# A helical minibinder against a bacterial cupin

The target was a cupin domain-containing protein from the Terrabacteria group, and the sequence used may represent one domain of it.

Target sequence: MIKRASEMVKEIKEQMRGGKGSIEILHIFQQEELKGKARLCAKITIAPGSSIGLHQHENEEEIFYVVQGKGTVNDNGTLSEVKAGDAILTGNGASHSVENTGESPLEMIAVILLY

The site combined strand residues with neighbouring loops: a glycine-rich loop from Q15 to K20, a stretch comprising L54, H55 and Q56, and a turn with its flanking strands from N74 to L79. The target's G93 and S95 completed the surface.

The starting binder, 76 residues long: DSSNLVSAEDLRRIMEEAREVFENAGEDYSREDALENLREYMKLFENLEREGRISSERREELFRELEEMIERIEAQ

This is the structural model for those sequences.
């Protein structure tokens, strides 16, 4: 199956997970289109100063792959900067948050795999 | 192993983030959303204790701070 860019669904989330500002979620595939055990396959865009607030992933894991920009991640209690080409994996009861501490959009591919 | 411990600086920065949520409860965030988010910090610290990355004494100190914030929001 080929998904065309014009068929992709976009959401805007305000204060996502208690974060700051607005987050754009571009659903590359909707959950019902995926046969594997996944609930998210998206490109997430975080504007400068915006963030996804701290939250736990239980019985699942989330992959972030940074496509463009940079930010600061709380990776289950470890604060670190990430940039284009970096990846973050959070699951099995671990928590994370992501903030765009840069001056350009932070773009990531996000996949949530269910256990 | 002490190499697994969360640094004091990281714990301080994490608590500053939680305090920002508390200070903006009823402003940028609804009180209910702020309470939900503060509970996520409690889950983080419980998990860190379980993983041996903070001591039980440190987790209890962090919980006292978070519980005070939660109680003050609930009293509004």

Binder helix 1 lay against target L79, while helix 2 ran from target L54 and Q56 to N76. All structures and binding outcomes described here were computed, and only experiments could confirm them. Edits always refer to binder residues.

## Where the two helices meet the target

Trial 1 introduced R13Y/E20S/Y41A, and predicted binding was essentially unchanged. The tyrosine at 13 kept the arginine's contact with target L79 and added a hydrogen bond to target E99. Serine gave up a marginal contact with target K20, and alanine lost most of the packing that binder Y41 had made against target L54. Gains and losses may have cancelled, and the edits were not kept.

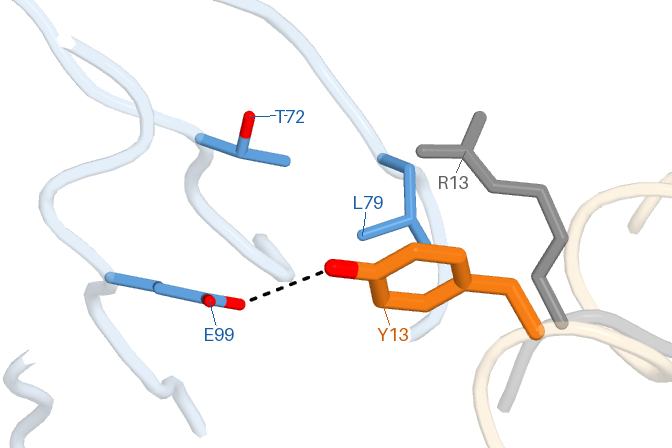
R13Y beside target T72, L79 and E99, with the old side chain gray, the new one orange and target residues blue. In every panel, a dashed line is a polar contact in that particular model; only those that persist from model to model count as bonds in the text.

With D28T/E40M/E51Q in trial 2, predicted affinity fell. Methionine still lay against target L54 and H55, but could not reproduce the glutamate's hydrogen bond to the target Q56 backbone. Position 28 exchanged a backbone hydrogen bond to target Q15 for packing, and position 51 lost its bond to target N76. The lost polar contacts offered a plausible explanation.

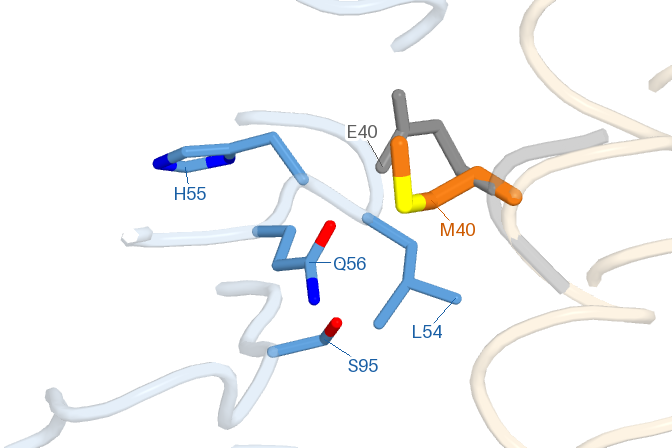
E40M with target L54, H55, Q56 and S95.

Trial 3, E40N/L44H/E51Y, greatly underperformed the starting design in silico. The shorter asparagine no longer bonded to the target Q56 backbone, and the tyrosine left target N76 for N92 and A94. Histidine preserved the leucine's packing against target L54 and N76 and added a hydrogen bond to N74, although burying a polar ring may have carried a cost.

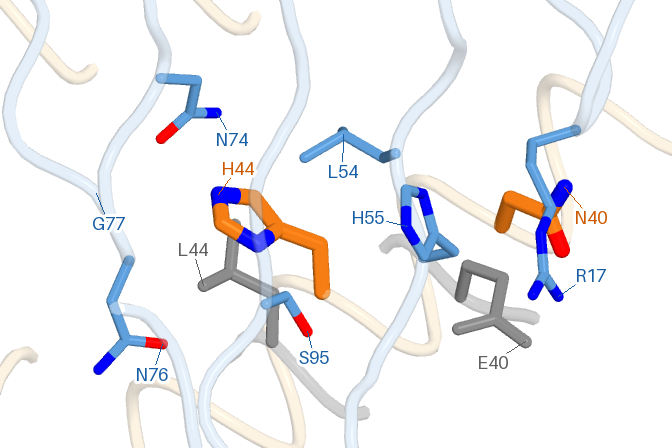
L44H and E40N among target R17, L54, H55, N74 and N76.

Trial 4 tried D10L/E20W/Y41L, and computed binding went down sharply. Beforehand, binder D10 had rested against target L79, binder Y41 had covered target L54, and binder E20 had grazed target K20. The variant could not be placed reliably on the target, so there were no new contacts from which to explain the loss.

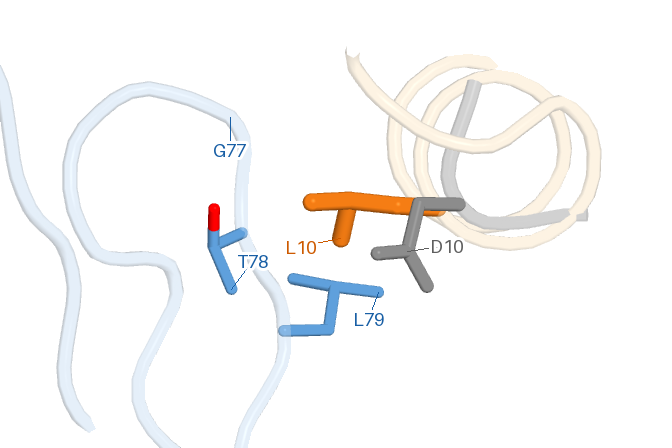
D10L laid onto the earlier design's pose, near target G77, T78 and L79.

## Helix 1 and the middle of helix 2

The single edit V21I, in trial 5, made predicted binding stronger. Neither valine nor isoleucine touched the target consistently, so direct contacts did not explain the gain. The extra methylene group might have improved packing within the binder. V21I was carried forward in the best design so far.

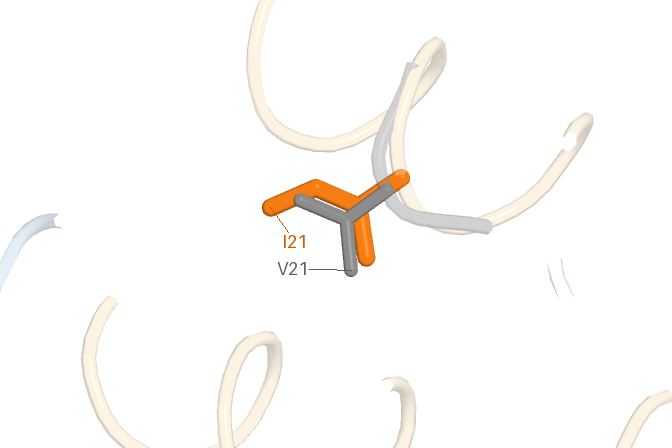
V21I, with no target residue close enough to be drawn.

In trial 6, D10Y/D28Q/K43N lowered predicted affinity substantially. The aspartate at 10 had contacted target L79, whereas tyrosine also reached target N74 and G77 and hydrogen-bonded to both. Meanwhile, binder I14 lost its packing against all three, which suggested that the ring had displaced a useful hydrophobic neighbour. Position 28 kept its backbone bond to target Q15, and the new asparagine bonded to target Q56.

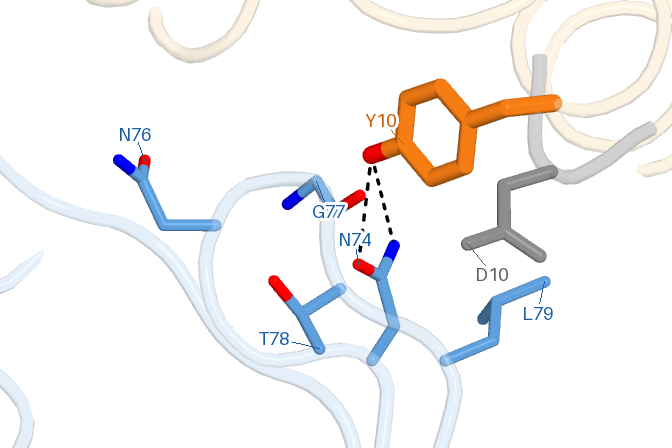
D10Y beside target N74, G77 and L79.

Trial 7, E17N/E20R/L44F, outperformed the best design so far in silico. Phenylalanine retained the leucine's contacts with target L54, N76 and S95 and extended to G77, where the absence of a side chain can let a flat ring approach the backbone. Arginine lay against target K20 despite their like charges, and position 17 lost a faint contact with target N74.

Elsewhere, binder V6 gained contact with target G77, and binder I21 and N37 with target G18. Binder D28 lost its bond to target Q15, and binder E40 its packing against target L54 and H55. The broader aromatic contact was a plausible source of the gain, but no edit was tested alone. All three were carried forward.

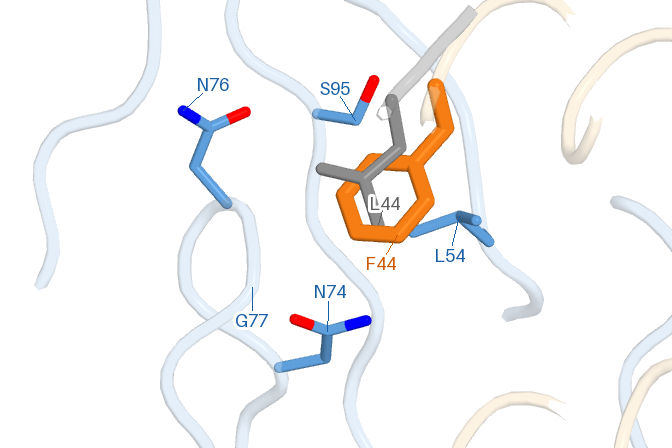
L44F among target L54, N74, N76, G77 and S95.

## Helix 2 along the glycine-rich loop and target Q56

Predicted binding was much weaker after N37W/Y41L/R53Y in trial 8. Binder R53 had hydrogen-bonded to target T78 and the N76 backbone, and tyrosine replaced neither bond. Leucine at 41 scarcely reached target L54. Tryptophan added target R17 to the existing G18 contact, but binder Y29 lost its packing and hydrogen bond to target G18, perhaps through crowding by the indole.

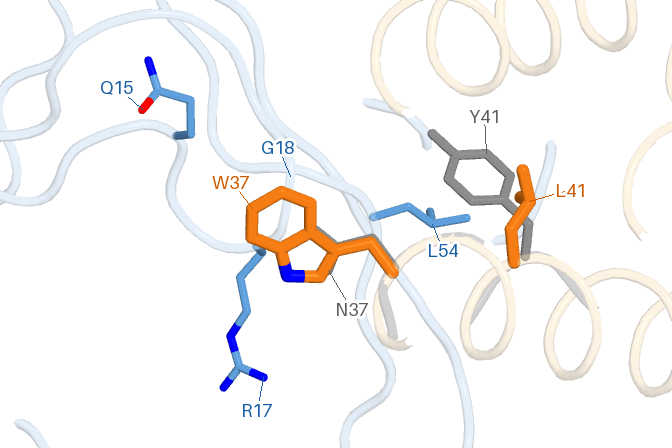
N37W and Y41L with target Q15, R17, G18 and L54.

Trial 9 combined R20E/E40W/K43R, and predicted affinity fell steeply. Glutamate at 20 turned the like-charge pairing with target K20 into a salt bridge. However, tryptophan at 40 offered packing in place of the hydrogen bond to the target Q56 backbone, and arginine at 43 lost the lysine's hold on that same residue. Binder I21, N37 and F44 also lost contacts. One salt bridge apparently could not repay these losses.

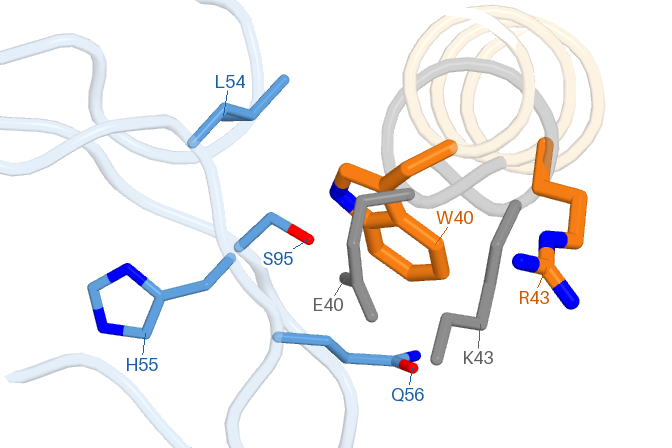
E40W and K43R beside target L54, H55, Q56 and S95.

## The target's N74–L79 turn and the binder's periphery

E51Q alone, in trial 10, left computed binding about level. Glutamine hydrogen-bonded to target N76 as glutamate had, suggesting that this neutral partner did not require a charged side chain. The result also made E51Q a less likely cause of the loss in trial 2, although the background differed and the bond had been lost there. The edit was not retained.

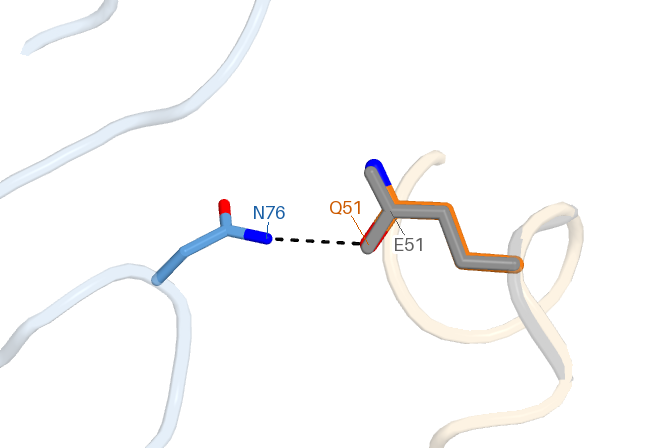
E51Q next to target N76.

Trial 11, I14R/Y41F/E51R, underperformed by a wide margin in silico. No dependable bound arrangement emerged. Binder I14 had packed against target N74 and L79, a setting probably ill suited to a long, charged arginine. The removal of the hydroxyl at binder 41 and the charge reversal beside target N76 could also have contributed.

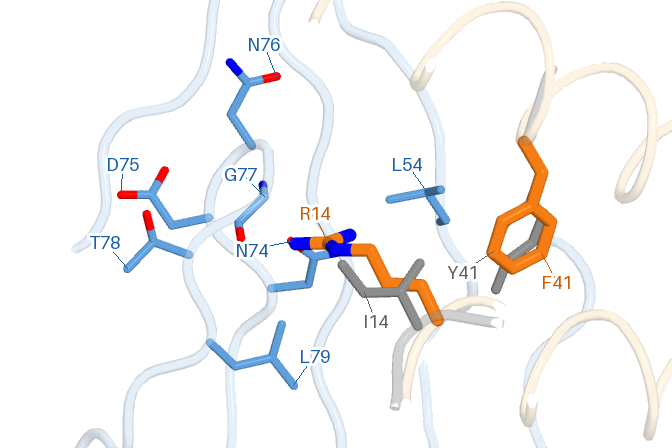
I14R and Y41F laid onto the earlier design's pose, with target L54, N74, N76 and L79.

In trial 12, S2P made no appreciable difference to predicted affinity. The position lay in the binder's N-terminal loop, where neither serine nor proline made lasting contact with the target. Serine stayed.

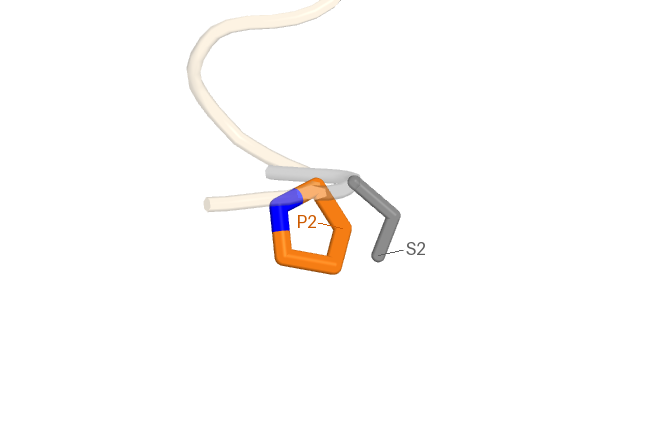
S2P, with no target residue within drawing distance.

Computed binding dropped heavily with I14R/Y41F/R53A in trial 13. Again the complex could not be modelled with confidence. Alanine could not have supplied the arginine's hydrogen bonds to target N76 and T78. The resemblance to trial 11 pointed toward the shared I14R/Y41F pair, of which I14R was the more drastic chemical change, but their effects were never separated.

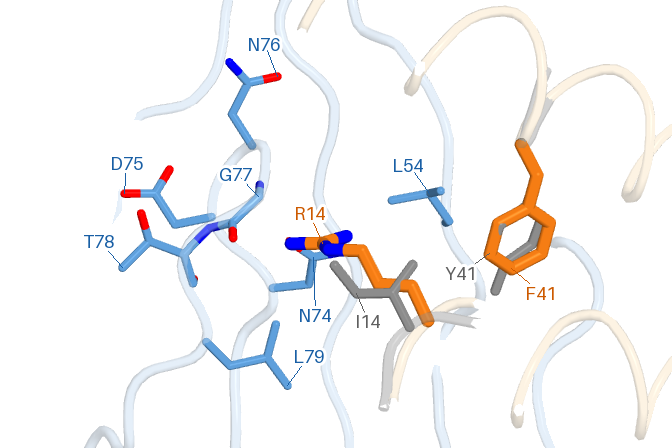
I14R and Y41F superimposed on the earlier design's pose, near target L54 and N74 to L79.

Trial 14 tested N47S, and predicted binding held steady. Binder N47 had hydrogen-bonded to target N76 and G93 in the starting design, but by now only brushed target Q56 and G93. Serine kept a slight contact with the latter, so there seemed to be little to lose. The edit was not adopted.

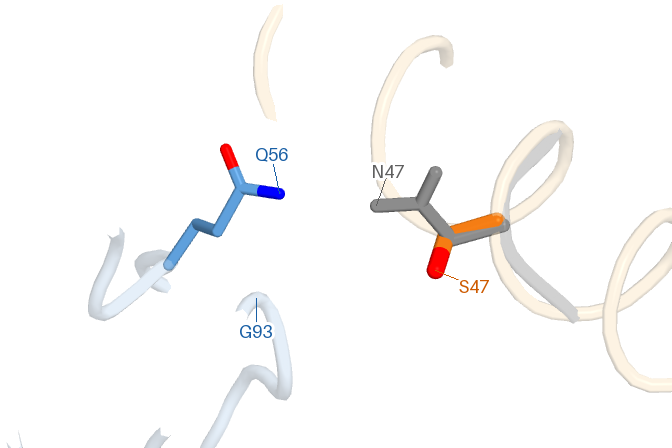
N47S near target Q56 and G93.

L48Y, the sole edit in trial 15, made predicted binding far weaker. Leucine had rested against target N76, whereas tyrosine contacted both N76 and G77 and hydrogen-bonded to their backbone. These added contacts did not explain the loss. The larger ring may have fitted the turn only with strain, or disturbed the binder's own packing.

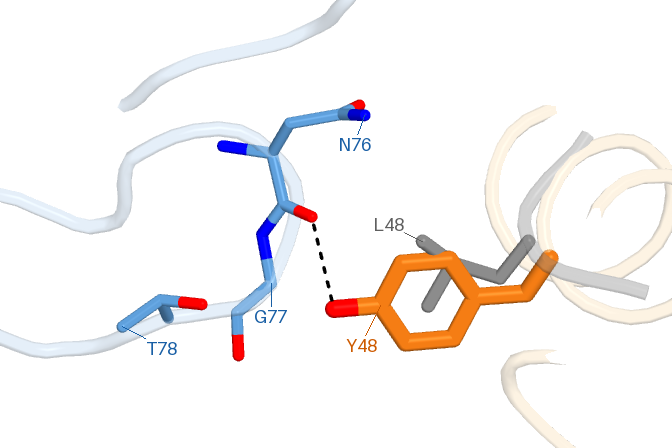
L48Y beside target N76, G77 and T78.

Predicted affinity fell in trial 16 with D10E/R13M/E40Q. Positions 10 and 13 both stayed against target L79, and the longer glutamate added a hydrogen bond to its backbone. Glutamine preserved the bond to the target Q56 backbone. The contacts gave no clear reason for the decline, though removing the charges at 13 and 40 might have mattered.

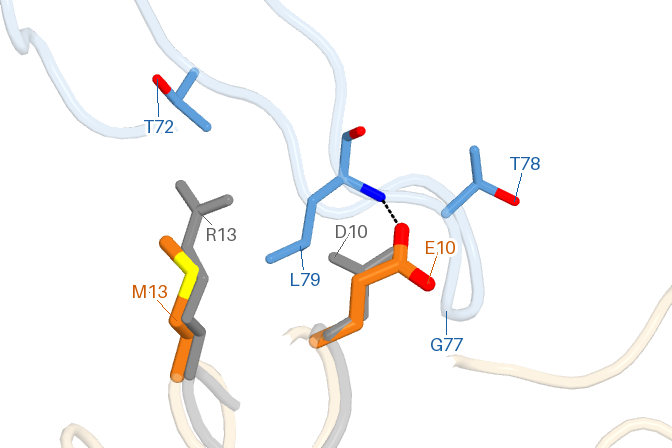
D10E and R13M with target T72, G77, T78 and L79.

Trial 17, F63Q, performed about as well in silico as the best design so far. Neither side chain at this helix 3 position engaged the target steadily. Binder L48 lost its contact with target N76 at no evident cost, and the edit was not kept.

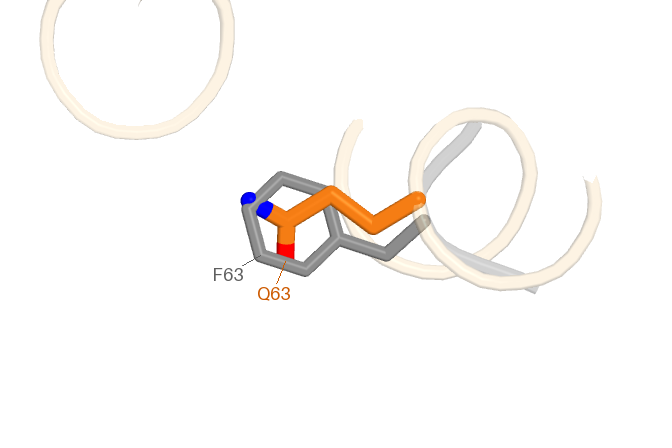
F63Q, with no target residue near enough to show.

## The interface as a whole

The best design overall came from trial 7 and carried E17N/E20R/V21I/L44F. Its predicted binding was far stronger than that of the starting design, and its interface was modelled with confidence.

Final sequence: DSSNLVSAEDLRRIMENARRIFENAGEDYSREDALENLREYMKFFENLEREGRISSERREELFRELEEMIERIEAQ

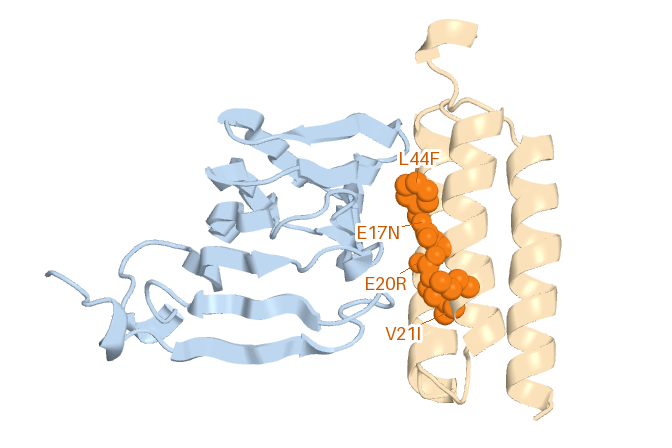
The final complex, with the target pale blue, the binder pale orange and side chains that differ from the start as orange spheres.

The predictions favored a hydrophobic centre on the binder: phenylalanine at 44 across target L54, N76, G77 and S95, an aliphatic residue at 14 against target N74 and L79, and leucine rather than tyrosine at 48. Isoleucine at 21 was the only edit to improve predicted binding on its own, and it ended up against target G18 alongside binder Y29 and N37.

Around that centre, they favored keeping the polar side chains: binder E40 and K43 for target Q56, and binder R53 for target N76 and T78. Every variant that replaced one of these underperformed in silico, though always with other edits present. Position 51 accepted an acid or an amide. The need for binder Y41 remained uncertain, since one variant tolerated alanine there.

The computed results argued against combinations that put a charge at binder 14 or bulky rings at 10, 37 or 40. An added hydrogen bond or salt bridge was a poor guide to predicted affinity, especially when established contacts were lost along with it.